# Residue swaps in a nanobody designed against Leptospira VacJ

The target was VacJ from an unclassified Leptospira.

Target sequence: MKVLKLRGNMSIINRSTIILFHKKPLIEWQNSIFPEDTMEYEEDFFQNDQAHVYLIPEFDFEENVDTWLKENYIHIFEDVLEDWCTNEALWPKNLTYAMFKDWFHINYQSMVLDTLDEPIIKDDDDDFFEDEED

Starting nanobody sequence: QVQLQESGGGLVQAGGSLRLSCAASGNTFSLRRMGWYRQAPGKEREFVAAISRYGGSDYADSVKGRFTISRDNAKNTVYLQMNSLKPEDTAVYYCASRRDSYWGQGTQVTVSS

Predicted starting complex, target first:
């Protein structure tokens, strides 16, 4: 697939994106499991690097984004939870799509531009407790 | 590419304390979960502690209450404060990140009785 190059060093890629900004329920959960290291909920998300950005498929129609999220939110929710707590036993039980939408502001953006000419590198994550061996 | 370098090991008497550091360099914007493992001679590497990207921590049962993991994201550094050290804590301590191939070379901790 050829990446289209827009004026200068900008290219459109074949992905759209969602940006997740956590809402107060996530901070309440964090404080419930770490009562000695509590945090205040801050509505000004632009002052910290705590938003999560995910590349997702392109969609012909915006309503297909919600359908895709209903089918894929668990993996995304768990990815965010891991950044707050490495112990899965302390994660909320029985994740639901309603909970996902309650815990995050979900901002969909249909256009993603890459300002570099070089290919995107995708690193595989390893479990740092131990490399998984075949 | 991220490179991890442990420091702060040494010889200490039982009951003493050491503070290990793990400095990360390279593409450190992608650092998320960080952790410490240890390996004694002739034994398998074992989990010691982990810290999430935003500071939540987890510990092996054998070190709970004695060891504290922390991180300073501005310095791309993870710390392991080890108190009330025991001879069975003697090992090479390794820092690891979630990214593949990101292990340090280790720092020796020797706890004498």
């Amino acid at each position: 697939m050829k990446v289209l190059k827009l004026r200068g060093n900008m290219s459109i890629i074949n992905r759209s994106t969602i940006i997740l900004f956590h809402k107060k329920p996530l901070i309440e959960w964090q404080n419930s499991i770490f009562p000695e290291d509590t945090m205040e909920y801050e509505e000004d998300f632009f002052q910290n690097d705590q938003a999560h950005v995910y590349l997702i498929p392109e969609f012909d129609f915006e309503e297909n984004v919600d359908t895709w999220l209903k089918e894929n939110y668990i993996h995304i929710f768990e990815d965010v939870l891991e950044d707050w707590c490495t112990n899965e036993a302390l994660w909320p039980k029985n994740l639901t799509y309603a909970m996902f939408k309650d815990w995050f502001h979900i901002n969909y953006q249909s256009m993603v531009l890459d300002t570099l000419d070089e290919p995107i590198i995708k690193d595989d994550d390893d479990d740092f407790f131990e490399d998984e061996e075949d | 590419q991220v490179q991890l370098q442990e420091s702060g090991g040494g010889l200490v008497q039982a009951g003493g304390s050491l503070r290990l550091s793990c400095a990360a360099s390279g593409n450190t914007f992608s650092l998320r979960r960080m952790g410490w493992y240890r390996q004694a001679p002739g034994k398998e590497r074992e989990f010691v502690a982990a810290i999430s990207r935003y500071g939540g921590s987890d510990y092996a049962d054998s070190v709970k209450g004695r060891f504290t993991i922390s991180r300073d994201n501005a310095k791309n550094t993870v710390y392991l404060q080890m108190n009330s050290l025991k001879p069975e804590d003697t090992a090479v301590y390794y820092c690891a990140s979630r990214r593949d191939s990101y292990w340090g070379q280790g720092t020796q901790v020797t706890v004498s009785s």

Every structure and binding effect described here was predicted by computation, and none was measured.

(1) There was reason to expect that the binder swaps Gly56→Trp and Asp58→Tyr (numbered sequentially along the chain) made binding much weaker. In the CDR2 loop, Gly56 had only grazed target Phe34 and Trp84, while Asp58 had rested against target Asn87. The mutant could not be placed reliably on the target. Two bulky rings may have crowded this edge of the site, and the starting design remained the incumbent.

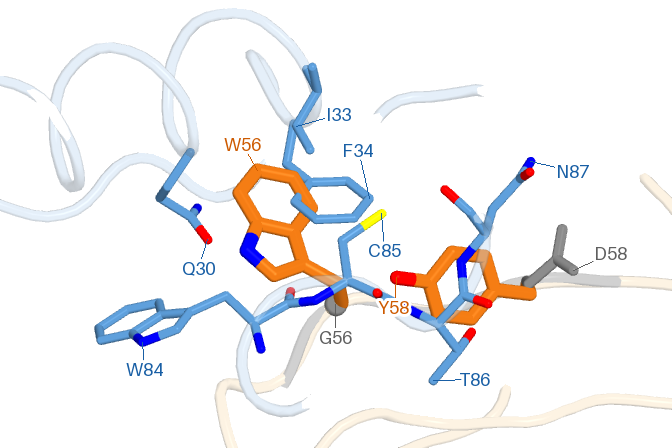
Gly56→Trp and Asp58→Tyr overlaid on the earlier pose, with old side chains gray, new ones orange, and target residues, including Phe34, Trp84 and Asn87, blue. Each close-up shows one of several predicted models, with close polar atoms joined by dashes; some don't hold up in repeat predictions, and the text doesn't count them.

(2) For Ala50→Val with Ser101→His in the binder, the computed verdict was greatly worsened binding. Ala50 in CDR2 had packed against target Thr86, whereas Ser101 in CDR3 had no lasting contact. No dependable complex emerged. A branched valine may have been too large for the space beside Thr86, although the swaps were not tested separately. Neither was kept.

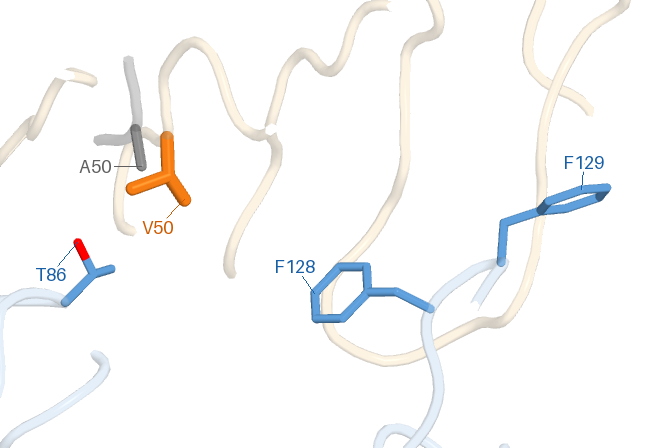
Ala50→Val with target Thr86, Phe128 and Phe129.

(3) The modelled grip of the Arg33→Phe, Arg53→Tyr mutant loosened sharply. Binder Arg33 in CDR1 had formed a salt bridge with target Glu82, and Arg53 in CDR2 had paired with target Asp49 and Asp83. The mutant's position was uncertain, but neutral rings cannot form salt bridges, so lost charge pairing was a plausible cause. The incumbent stood.

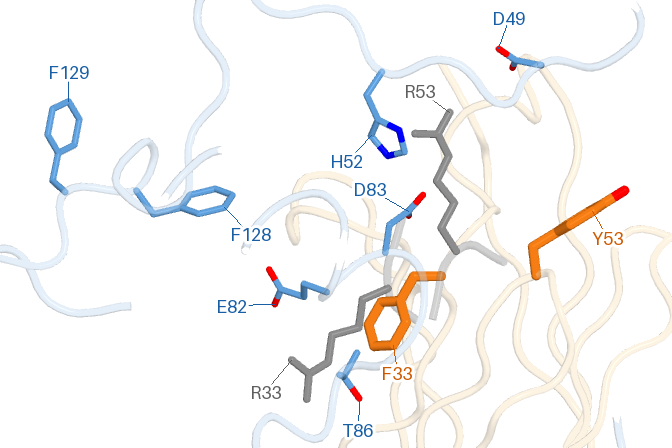
Arg33→Phe and Arg53→Tyr with target Asp49, Glu82, Asp83 and Thr86.

(4) Taken as a pair, Tyr54→Arg and Arg98→Lys appeared to disfavor predicted binding strongly. Binder Tyr54 in CDR2 had lain against target Gln50, His52, Asp83 and Trp84 and hydrogen-bonded to the backbone of target Asp49. Arg98 in CDR3 had formed salt bridges with target Glu82 and Asp125. The mutant had no credible binding mode and was discarded. Because lysine retained the positive charge, removal of the well-packed ring seemed the likelier cause.

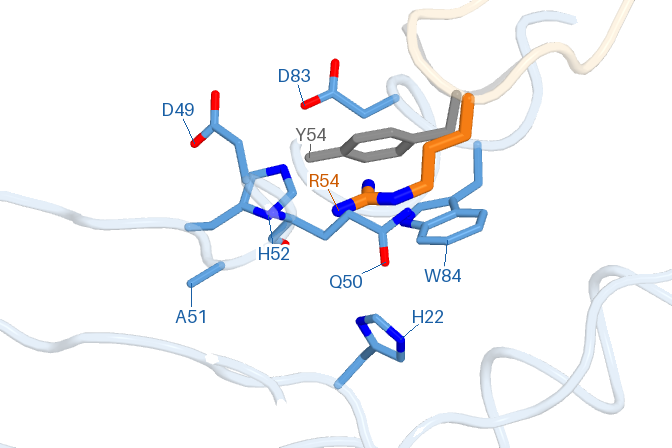
Tyr54→Arg overlaid on the earlier pose, with target Asp49, Gln50, His52, Asp83 and Trp84.

(5) Under Arg32→Asn and Tyr54→Leu, the predicted affinity moved steeply downward. Binder Arg32 in CDR1 had made salt bridges with target Asp79 and Asp83, which neutral asparagine could not reproduce. Leucine was hydrophobic but lacked the flat face of tyrosine. With the new contacts unresolved, either loss could have been responsible, and the incumbent was retained.

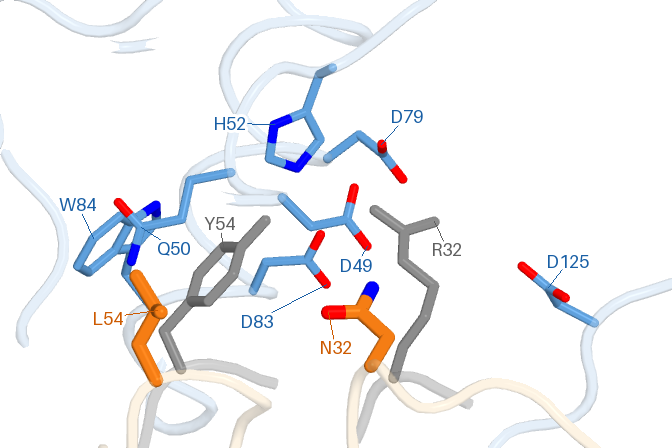
Arg32→Asn and Tyr54→Leu overlaid on the earlier pose, with target Gln50, Asp79, Asp83 and Trp84.

(6) Arg33→Gln with Gly56→Trp was predicted to make the nanobody bind far worse. Besides pairing with target Glu82, binder Arg33 had leaned on target Thr86 and Phe129. Glutamine removed its charge, and tryptophan again replaced the small, flexible Gly56. No reliable placement was found. The swap shared with the first mutant cast suspicion on bulk at position 56 without isolating it, and both swaps were dropped.

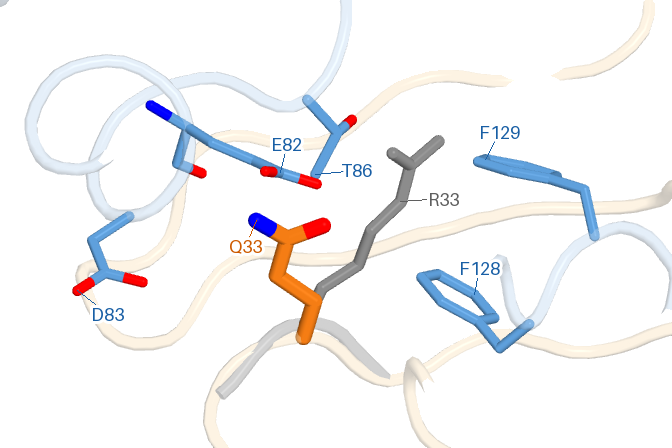
Arg33→Gln overlaid on the earlier pose, with target Glu82, Thr86 and Phe129.

(7) There was reason to expect that Tyr54→Phe with Asp100→Asn made binding stronger. Binder Phe54 preserved the ring packing and a backbone hydrogen bond with target Asp83. The hydroxyl's bond to the backbone of target Asp49 disappeared, but binder Arg53 gained one there. In CDR3, Asp100 had sat against the like-charged target Asp126, whereas Asn100 made no persistent contact. Relief of that repulsion may have helped, even though binder Arg98 lost its salt bridge with target Asp125. Neither swap could be credited alone, and both entered the new incumbent.

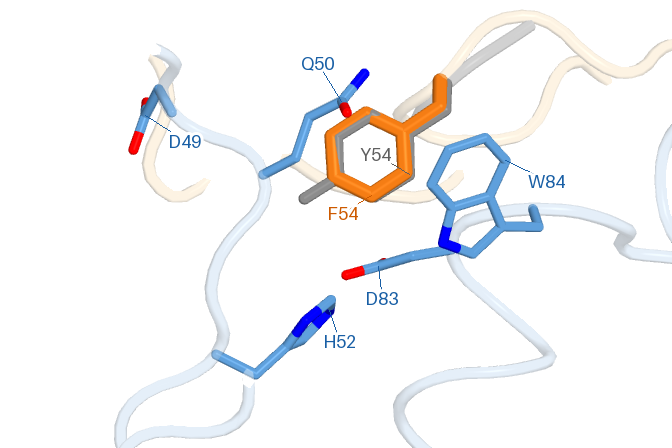
Tyr54→Phe with target Asp49, Gln50, His52, Asp83 and Trp84.

(8) For Ser52→Phe with Phe54→Val, the predicted verdict was much poorer binding than the new incumbent's. Binder Ser52 in CDR2 had nestled against target Asp83, Trp84 and Cys85, hydrogen-bonding to the backbone of the first two. The mutant yielded no trustworthy complex and was set aside. It plausibly put a ring where space was short while removing one that had packed well.

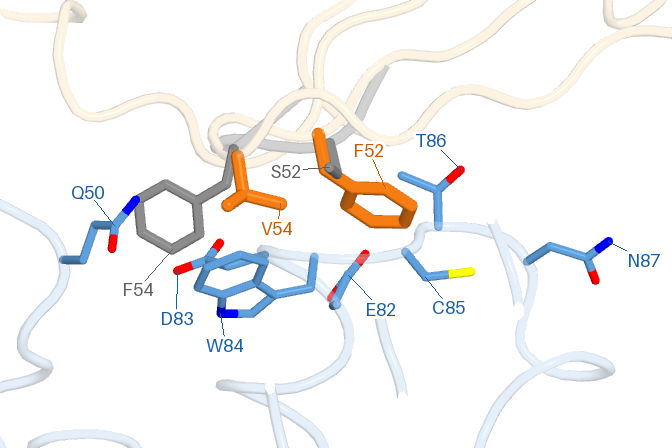
Ser52→Phe and Phe54→Val overlaid on the earlier pose, with target Gln50, Asp83, Trp84 and Cys85.

(9) The computed grip of the Ala50→Leu, Ile51→Asn mutant loosened greatly. In the binder's CDR2, Ala50 had rested on target Thr86, which Ile51 had only brushed. The new contacts could not be established. The result fitted a size limit at position 50, although making Ile51 polar might also have unsettled the nanobody's own packing. The incumbent was unchanged.

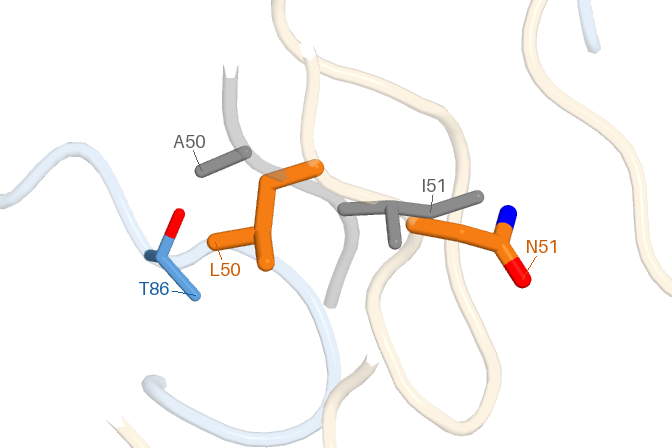
Ala50→Leu and Ile51→Asn with target Thr86.

(10) Taken together, Ser52→Asp and Arg99→Ala appeared to disfavor modelled binding heavily. Binder Arg99 in CDR3 had lacked a steady partner, while Ser52 had lain directly against target Asp83. No binding mode was resolved, but aspartate there would probably have been repelled. Both swaps also made the binder more negative opposite an acidic surface, and neither was carried forward.

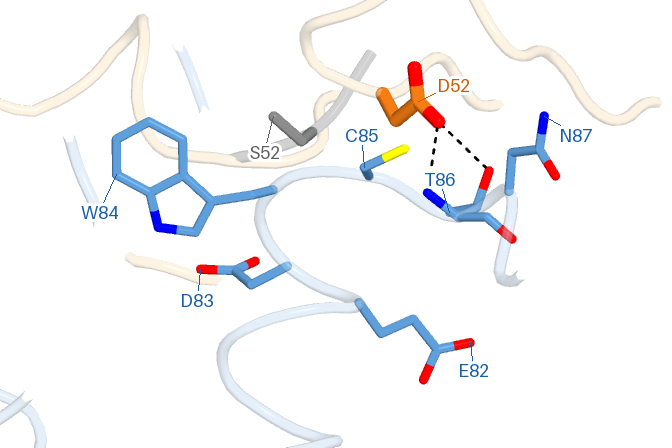
Ser52→Asp with target Glu82, Asp83, Trp84 and Cys85.

(11) Under Arg32→His and Ala50→Leu, the expected affinity fell a long way. In the incumbent, Arg32 had bridged to target Asp79 and Asp83 and hydrogen-bonded to the Asp79 backbone. Histidine, shorter and mostly uncharged, was unlikely to do the same, and leucine again enlarged the side chain facing target Thr86. The mutant could not be positioned with confidence and was dropped, leaving both explanations open.

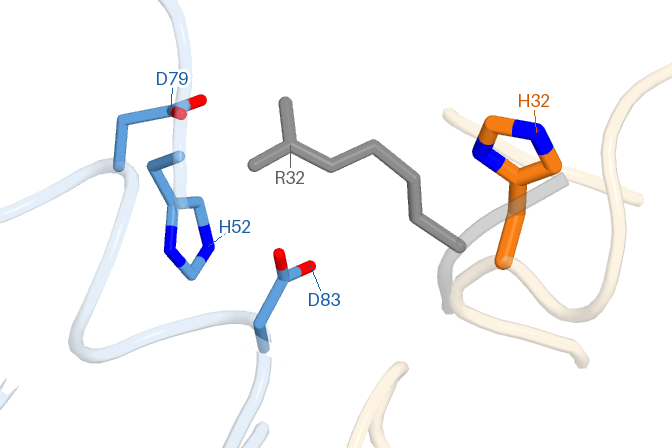
Arg32→His overlaid on the earlier pose, with target His52, Asp79 and Asp83.

(12) Ser52→Thr with Tyr102→Leu made the nanobody bind far worse in the prediction. Threonine retained the hydroxyl that serine had offered the target backbone but added a methyl branch, perhaps too much for so close a fit. Binder Tyr102 in CDR3 had no stable target contact, so contacts could not explain any part it played. The mutant's placement was unreliable, and the incumbent stayed.

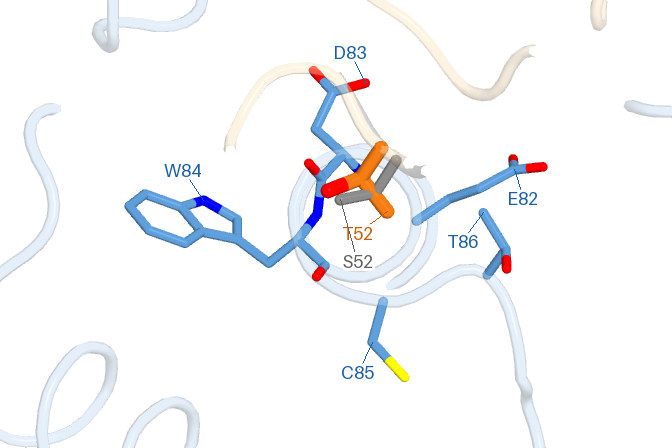
Ser52→Thr overlaid on the earlier pose, with target Asp83, Trp84 and Cys85.

(13) There was reason to expect that Ser52→Ala with Ser101→Gly strengthened binding. Binder Ala52 gave up serine's hydrogen bonds and packed only against target Trp84, suggesting that small size mattered more here than a hydroxyl. Ser101 had skimmed target Asp125 and Asp127, and Gly101 skimmed only the latter. The salt bridge between binder Arg33 and target Glu82, seen in the starting design, was regained. The separate contributions were unknown, and both swaps joined the incumbent.

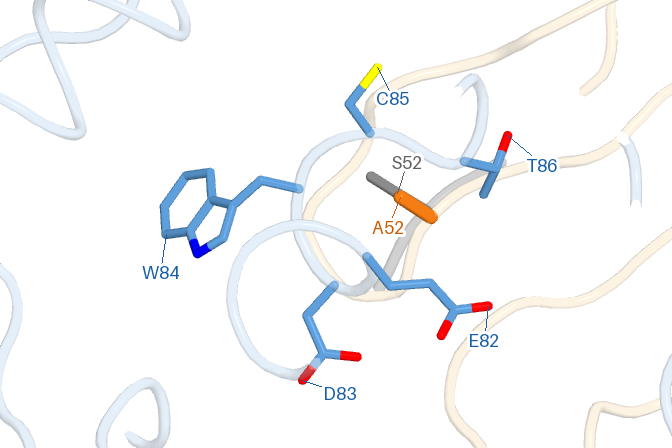
Ser52→Ala with target Glu82, Asp83, Trp84 and Cys85.

(14) For Arg53→Gly with Gly56→Tyr, the modelled verdict was severely weakened binding. Glycine removed the binder side chain that had paired with target Asp49 and Asp83, and tyrosine introduced a ring near target Phe34 and Trp84. No convincing complex resulted, and the mutant was not kept. Lost charge pairing and crowding both agreed with earlier results at these positions.

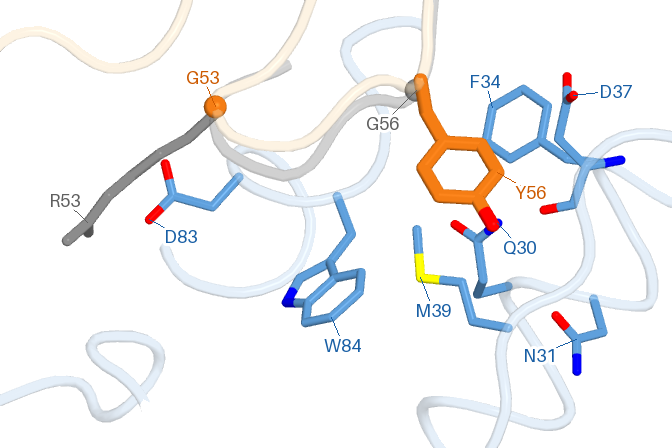
Arg53→Gly and Gly56→Tyr overlaid on the earlier pose, with target Phe34, Met39, Asp83 and Trp84.

(15) The predicted grip of the Arg33→Gly, Arg98→Leu mutant neither tightened nor loosened appreciably. Both binder arginines had paired with target Glu82, and Arg98 also with target Asp79. The nanobody shifted, so that Leu98 packed against target Thr86 while Gly33 scarcely reached it. Binder Ala50 lost its Thr86 contact and Arg53 its bridge to target Asp49, but Arg99 gained a bridge to target Asp79. The new contacts may have offset the losses, and the incumbent was retained.

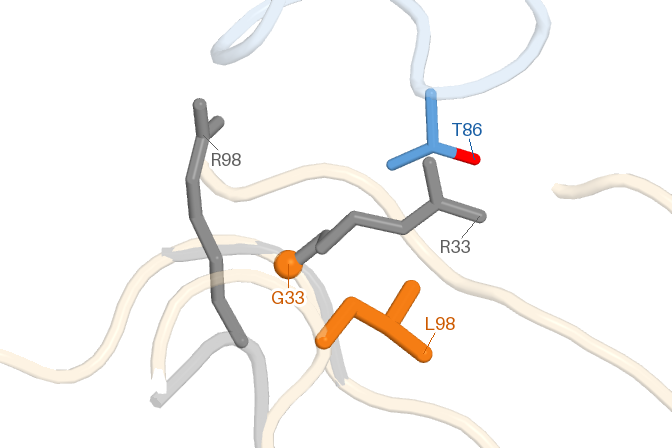
Arg33→Gly and Arg98→Leu with target Thr86, the earlier binder overlaid on the mutant's pose.

The best design overall was mutant 13, which carried Ser52→Ala, Tyr54→Phe, Asp100→Asn and Ser101→Gly. It was predicted to bind better than the starting nanobody, and its interface was modelled with moderate confidence.

Final nanobody sequence: QVQLQESGGGLVQAGGSLRLSCAASGNTFSLRRMGWYRQAPGKEREFVAAIARFGGSDYADSVKGRFTISRDNAKNTVYLQMNSLKPEDTAVYYCASRRNGYWGQGTQVTVSS

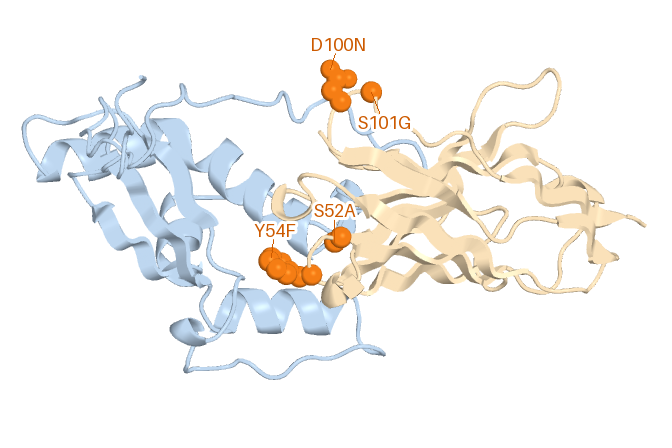
The whole final complex, with the target pale blue, the binder pale orange and the side chains that differ from the start as orange spheres.

Because all swaps came in pairs, the preferences at single positions remained inferences. The predictions favored positive charge facing this acidic site, with binder Arg32 reaching target Asp79 and Asp83, and binder Arg53 reaching target Asp49 and Asp83. Binder Arg33 and Arg98 added salt bridges to target Glu82, but could be replaced together in one shifted pose. For packing, the predictions favored an aromatic ring at binder position 54 against target Gln50, Asp83 and Trp84, with small residues nearby: Ala50 against target Thr86, Ala52 against target Trp84, and Gly56. Binder Tyr37 and Asp58 supplied further contacts with target Phe129 and Asn87, respectively, and neutral asparagine appeared preferable to aspartate at position 100. The changes to avoid, on these predictions, were added bulk at binder positions 50, 52 and 56, negative charge at 52, loss of the ring at 54, and loss of arginine at 32 or 53.